Designing a minibinder against an archaeal PPC domain-containing protein

The target was a PPC domain-containing protein from Archaea, with this sequence: MASLDQGSDLLEGVSSVAASFGITCGVFSAIGALSFAEIAFYDQSAHIYRNRLMEEPVELISCQGNISSRGEKPFVHAHVSLAGRDYRVYGGHLVRGSVFAAEVHLRDLGKAHLVRMPDFATGLHLWADEP

The starting minibinder had this sequence: LRFKDEPYEATIEDDDGRKVHVMLPIPNVEAAEEYGVSEDELYVYMKAAYNGRRPFLDVLKENLQ

Here is the predicted structure of the unmutated complex.
């Protein structure tokens, strides 16, 4: 369990916490509040994300993600549910999120090889752990 | 520029003239960098892919000469 620094980016913060524990393959969840966030919806025909910037404070109701590798670098991938001040919930692929307060639960998966590779059918980096 | 190791963000126009904020995922950015595609070309290809409902890489490869 870890609390992220106020003003940090959620994904960068998770990456830093994982690095401090030597986690290269893992899963995480988070709750809290973000000062602002950007989420995205994947256009499965164009292979392009359609982004939505949420410039006002949001509740981080849920964040589910994983930590894997892309090349020699850690890659943090997350999807979120965010609530605005009107209590409406918007969700998607997390692009960035400025932490007001966030509590993170990380689980180390050990020596599992979760390496993301380009996948031409989807246009995304996917795990190469199944044929 | 800002291509390496990051998604590329842009605002494009759809066929109805509406502004759409989009982001090119890293694999597509890496491919564009390998082929030496400029930012102006990226905008054109992203717009064509989005409005044409065609994969970005297919559009990019068709325009390599």
């Amino acid at each position: 369990m870890a609390s992220l620094d106020q003003g940090s980016d959620l994904l960068e913060g998770v990456s830093s916490v994982a690095a401090s524990f030597g986690i290269t393959c893992g899963v995480f969840s988070a709750i809290g509040a973000l000062s602002f966030a950007e989420i995205a919806f994947y256009d499965q025909s164009a292979h392009i994300y359609r982004n939505r910037l949420m410039e006002e404070p949001v509740e981080l109701i849920s964040c589910q993600g994983n930590i894997s590798s892309r090349g020699e670098k850690p890659f943090v991938h997350a999807h979120v549910s965010l609530a605005g001040r009107d209590y409406r919930v918007y969700g998607g692929h997390l692009v960035r999120g400025s932490v007001f307060a966030a509590e993170v639960h990380l689980r180390d998966l050990g020596k599992a090889h979760l390496v993301r590779m380009p996948d031409f059918a989807t246009g995304l980096h996917l795990w190469a752990d199944e044929p | 520029l800002r291509f390496k190791d990051e998604p590329y963000e842009a605002t494009i126009e759809d066929d109805d003239g509406r502004k759409v904020h989009v982001m090119l995922p890293i694999p597509n950015v890496e491919a564009a960098e390998e082929y030496g595609v400029s930012e102006d070309e990226l905008y054109v290809y992203m717009k064509a892919a989005y409005n044409g409902r065609r994969p970005f890489l297919d559009v990019l490869k068709e325009n390599l000469q």

All structures and effects on binding here were computed by modelling the interface, and none was measured.

The first mutant was P27A/E30L, in the binder's first helix. Pro27 had packed against the target's Leu124 and His125, while Glu30 only grazed that histidine. For binding, the pair was predicted to be beneficial. Ala27 kept both contacts and added a backbone hydrogen bond to the target's His125, Leu30 brushed the target's Arg70 and His125, and the binder's Pro25 gained packing on the target's Leu124. Unlike proline, alanine has a backbone NH to donate, which may have helped, although neither substitution was tried alone. This mutant became the template, the best design so far, on which further substitutions were made.

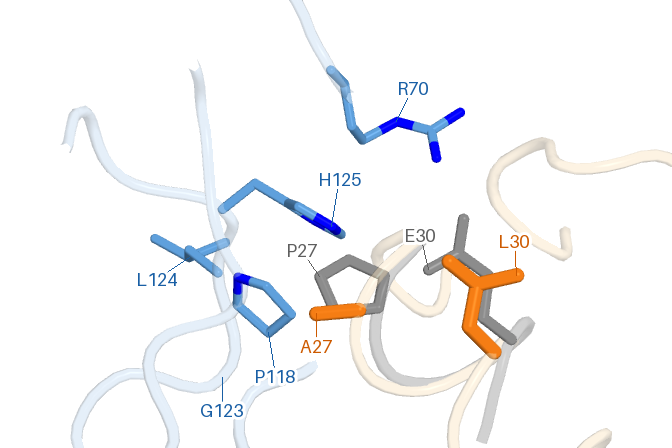
P27A/E30L near the target's Arg70, Leu124 and His125, with old side chains gray, new ones orange and target residues blue. In every panel, a dashed line is a polar contact in that particular model; the description keeps to bonds found in a majority of the models.

V20Y/Y50N changed the binder's second strand and second helix. Val20 had packed on the target's Arg50, and Tyr50 lay lightly against the target's Asp43, Ala46, Ile48 and Arg50. Modelled binding moved downward from the template. Tyr20 still packed on that arginine, and Asn50 formed a hydrogen bond to it. An exposed hydrogen bond competes with water and may not have repaid the loss of an aromatic ring, but either substitution could have been responsible.

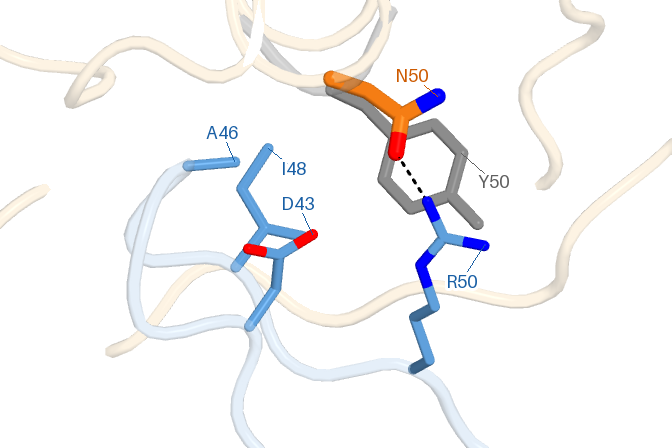
Y50N with the target's Asp43, Ala46, Ile48 and Arg50.

N28L replaced an asparagine in the binder's first helix that had hydrogen-bonded to the backbone of the target's His47. The predicted interface was more stable. Leu28 gave up the bond and packed against the target's His47, Phe120 and Gly123. The binder's Ala27 also gained contact with the target's Pro118, and its Ala31 with the target's Phe120. Burying a nonpolar side chain here was probably worth more than the polar bond, and it seemed to seat the helix more closely. N28L was carried into the template.

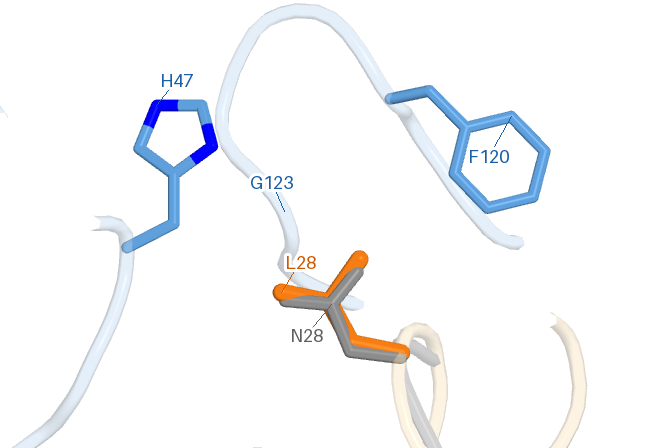
N28L with the target's His47, Phe120 and Gly123.

In I26P/L28N, the binder's Ile26, which had packed on the target's Arg70 and His125, became proline, and Leu28, set against the target's His47, Phe120 and Gly123, reverted to asparagine. The template was predicted to be by far the better binder. Pro26 held only the arginine, Asn28 recovered its old hydrogen bond, and the binder's Ala31 left the target's Phe120. The binder's Asp5 gained a backbone hydrogen bond to the target's Arg70, but this apparently could not offset the lost packing.

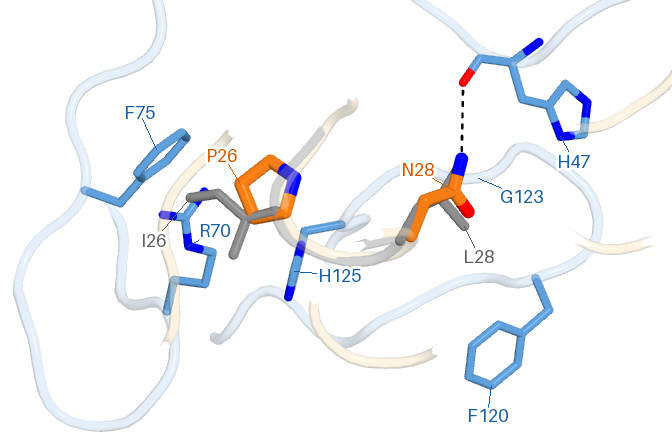
I26P/L28N with the target's His47, Arg70, Phe120 and His125.

M23G removed a side chain from the binder's second strand. Met23 had paired backbone to backbone with the target's Tyr49 and packed on the target's Tyr49 and Val95. This mutant was expected to bind much worse than the template. Gly23 kept the backbone bond without the packing, and the binder's Ala27 lost the target's Leu124. Strand pairing alone was seemingly insufficient, and glycine's flexibility may also have loosened the strand.

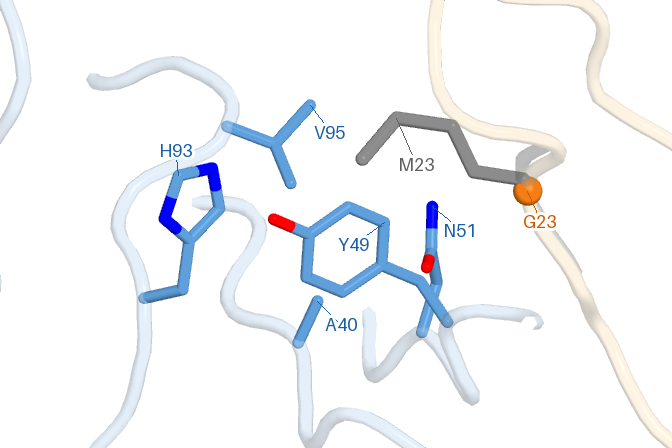
M23G with the target's Tyr49, Asn51 and Val95.

E9R/F56L altered the binder's first strand and third helix. Glu9 had formed a salt bridge with the target's Arg96 while lying near the target's like-charged Glu38, and Phe56 had made a backbone hydrogen bond with the target's Ala46. The combination was computed to be strongly detrimental. Arg9 swapped partners, pairing with the glutamate and facing the arginine, and Leu56 kept the backbone bond. The binder's Leu24 gained packing on the target's Ile48, but its Ala27 and Leu28 lost packing on the target's Leu124, His125 and Phe120. The charge reversal had merely traded one repulsion for another, and the local contacts did not explain so large a drop.

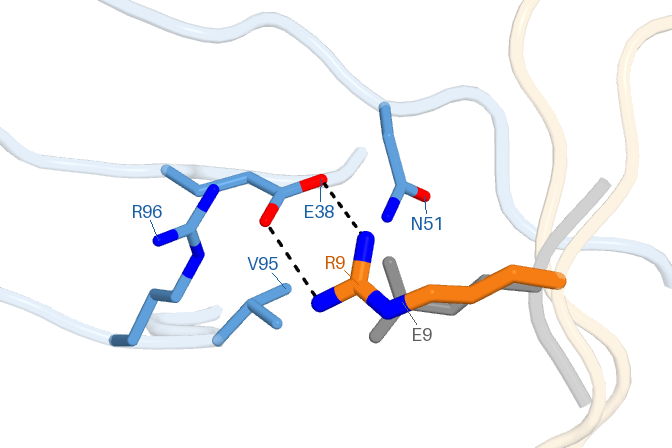
E9R with the target's Glu38 and Arg96.

Y50F took the hydroxyl off the binder's Tyr50, which had made only glancing contact with the target's Asp43, Ala46, Ile48 and Arg50. Predicted binding moved neither up nor down. Phe50 grazed the same residues, suggesting that the hydroxyl contributed little. The template kept its tyrosine.

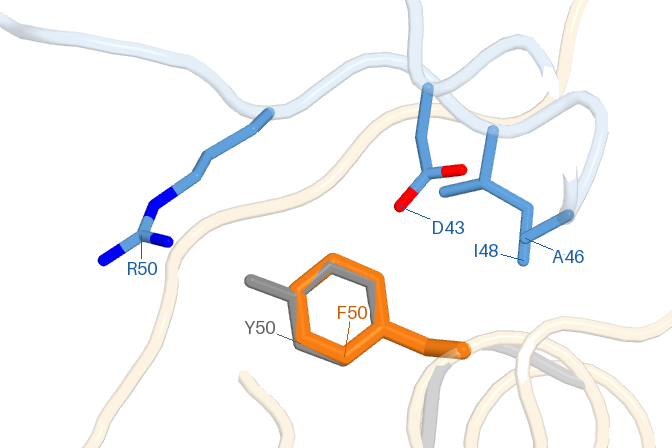
Y50F with the target's Asp43, Ala46, Ile48 and Arg50.

D5E/L24A lengthened the binder's Asp5, a loop residue salt-bridged to the target's Arg70 and Lys73, and shortened its Leu24, which had brushed the target's His47 and Ile48 from the second strand. The modelled interface was much less stable. Glu5 kept both bridges, and Ala24 just reached the isoleucine. The binder's Tyr50 now packed on that isoleucine, but its Pro25 lost the target's Tyr42, and its Leu28 and Ala31 lost the target's Phe120. Leu24 may have supported the binder's own fold, though the substitutions were not separated.

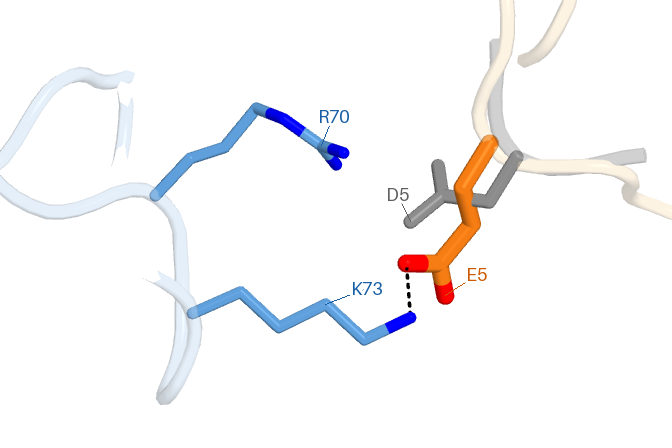
D5E with the target's Arg70 and Lys73.

A31T/R54N changed the binder's Ala31, which had packed on the target's Phe120, and its loop residue Arg54, which had skimmed the target's Ser45 and Ala46. The template was predicted to outperform this mutant. Asn54 made the same light contacts, while Thr31 only grazed the phenylalanine and the binder's Leu28 lost its packing there. Threonine branches next to the backbone and suits helices less well than alanine, so it may have disturbed the fit, although R54N could also have contributed.

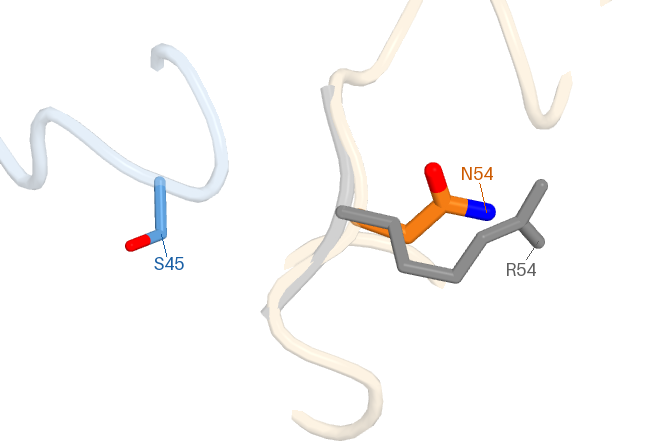
R54N with the target's Ser45.

A27G/A31I replaced alanines in the binder's first helix. Ala27 had packed on the target's Pro118, Leu124 and His125, and Ala31 on the target's Phe120. The mutant was expected to bind worse than the template. Gly27 retained only a faint contact with the histidine. Ile31 still packed on the phenylalanine, but the binder's Leu28 no longer did, and its Pro25 lost the target's Tyr42. The missing methyl group probably left a gap, and a branched residue at position 31 may again have unsettled the helix.

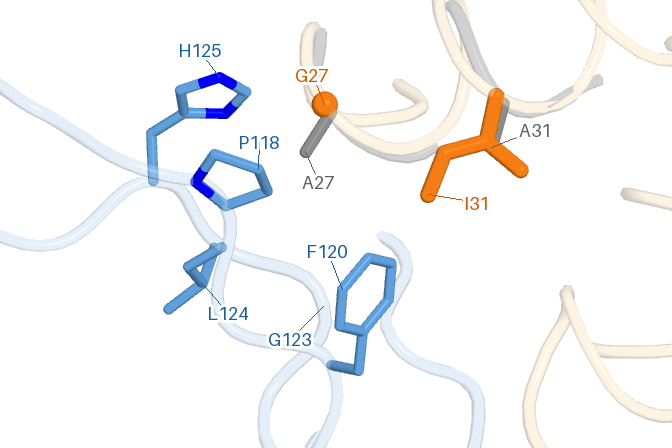
A27G/A31I with the target's Pro118, Phe120, Leu124 and His125.

M23L/L28K changed the binder's Met23, which had rested on the target's Tyr49 and Val95, and its Leu28, which had rested on the target's His47, Phe120 and Gly123. The predicted effect on binding was highly detrimental. Leu23 preserved the packing and the backbone bond, whereas Lys28 found no lasting contact. A charge at a largely nonpolar site was the likelier cause, but the change in shape at position 23 could not be excluded.

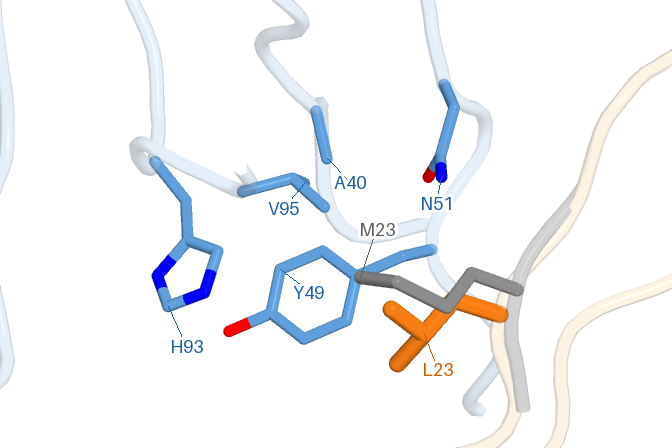
M23L with the target's Tyr49, Asn51 and Val95.

M23W put a large ring in place of the binder's Met23, on the target's Tyr49 and Val95. Computed binding fell far below that of the template. Trp23 kept the methionine's contacts and added packing and a hydrogen bond with the target's Asn51. However, the binder's Ala27 lost the target's Leu124, and its Leu28 lost the target's Phe120. The bulky ring may have shifted the binder, so that a local gain cost packing along the helix.

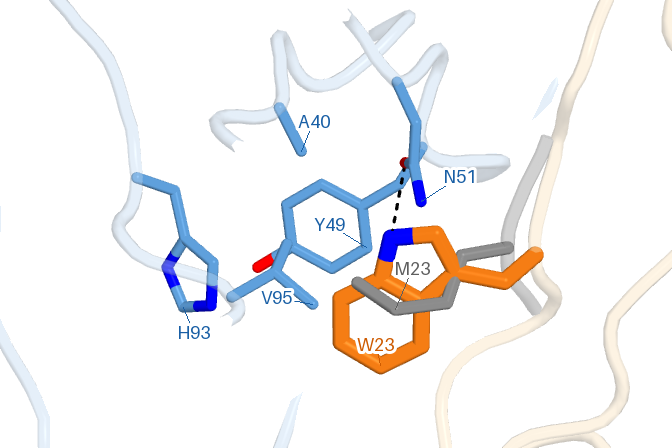
M23W with the target's Tyr49, Asn51 and Val95.

L28E/M46Y placed an acid at the binder's Leu28, against the target's His47, Phe120 and Gly123, and a tyrosine at its Met46, which had packed on the target's Ile48 from the second helix. The interface was predicted to be far less stable. No reliable bound arrangement emerged, so new contacts could not be assigned. Glutamate would be costly to bury, consistent with the other polar residues tried at position 28, but tyrosine might also have crowded its site.

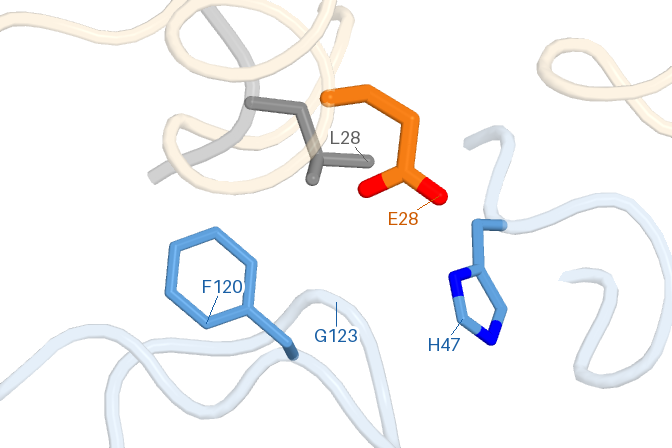
L28E with the target's His47, Phe120 and Gly123.

L30V/F56Q changed the binder's Leu30, which had just reached the target's Arg70, and its Phe56, whose backbone had bonded to the target's Ala46. The template remained the better predicted binder by a wide margin. This complex was also too uncertain to read contacts from. Both mutants that replaced Phe56 fared very poorly, hinting that its ring supported the binder's fold, but each carried another substitution.

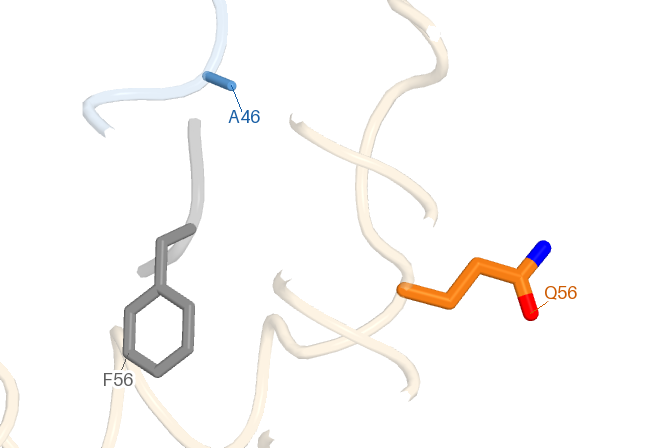
F56Q near the target's Ala46, with the mutant laid onto the template's pose.

I26M/L57I exchanged one nonpolar residue for another at each site. The binder's Ile26 had packed on the target's Arg70 and His125, and its Leu57, in the third helix, on the target's Phe120. The mutant was expected to bind less well than the template. Met26 kept both contacts, but Ile57 only grazed the phenylalanine. Weaker packing there was a possible cause, although methionine's greater flexibility may have mattered too.

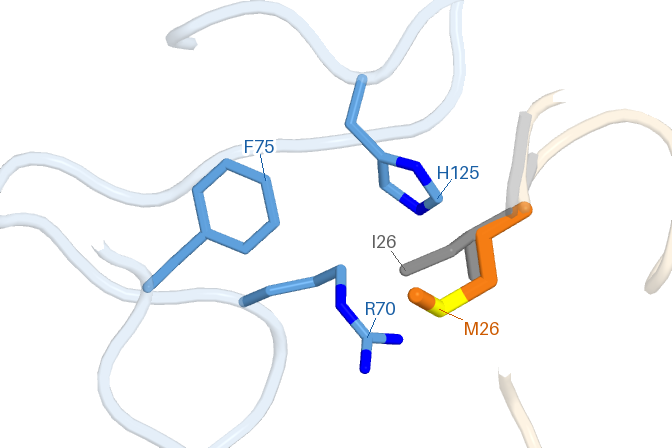
I26M with the target's Arg70, Phe75 and His125.

I26P was then made alone, replacing the binder's isoleucine that had packed on the target's Arg70 and His125. It was predicted to be detrimental. Pro26 again held only the arginine. The binder's Asp5 gained a backbone bond to that arginine but lost its bridge to the target's Lys73, while the binder's Ala27 and Leu28 lost the target's Leu124 and Phe120, respectively. Proline probably lacked the reach of isoleucine. The drop was smaller than for I26P/L28N, again pointing to the value of Leu28.

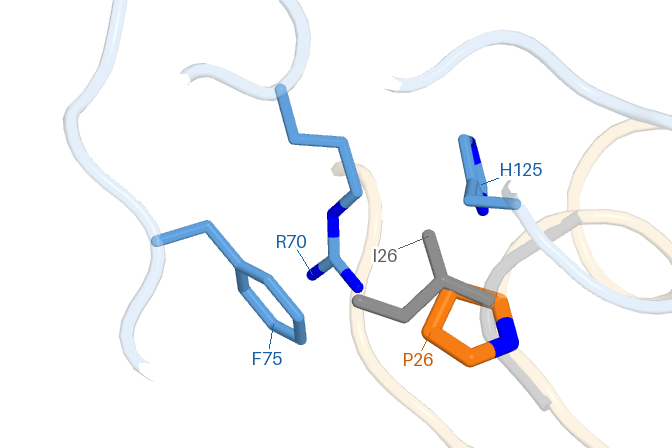
I26P with the target's Arg70, Phe75 and His125.

The best design overall carried P27A/N28L/E30L. It had a confidently modelled interface and was predicted to bind far better than the starting design. Its sequence was: LRFKDEPYEATIEDDDGRKVHVMLPIALVLAAEEYGVSEDELYVYMKAAYNGRRPFLDVLKENLQ

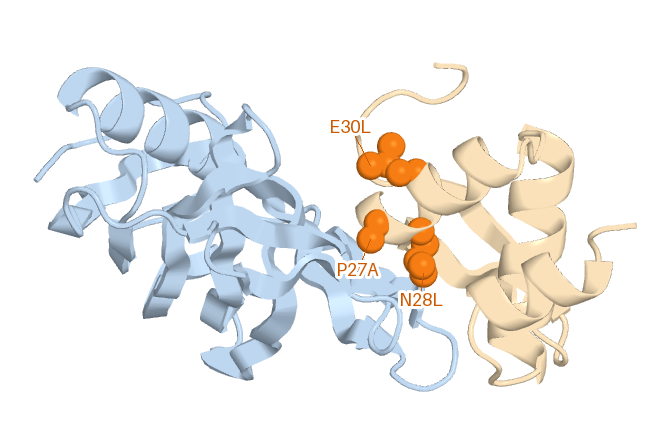
The final complex, with the target pale blue, the binder pale orange and the side chains changed from the start as orange spheres.

The predictions favored a binder that paired a strand with the target and laid a nonpolar helix face beside it. The binder's His21 and Met23 bonded through their backbones to the target's Asn51 and Tyr49, and position 23 did best with methionine, rather than glycine or bulky tryptophan. On the helix, the preferred residues were isoleucine at 26 against the target's Arg70 and His125, small alanines at 27 and 31, and leucine at 28 against the target's His47, Phe120 and Gly123.

Around this core, the favored design kept Pro25, Met46, Phe56 and Leu57, with acids at 5 and 9 facing the target's basic residues, though none was tested in isolation. Position 50 accepted tyrosine or phenylalanine. The predictions argued against proline at 26, polar or charged residues at 28 and, less certainly, glycine at 27 and branched residues at 31. Above all, they favored keeping the helix seated on the target's Phe120 and Leu124 over gaining an extra contact elsewhere.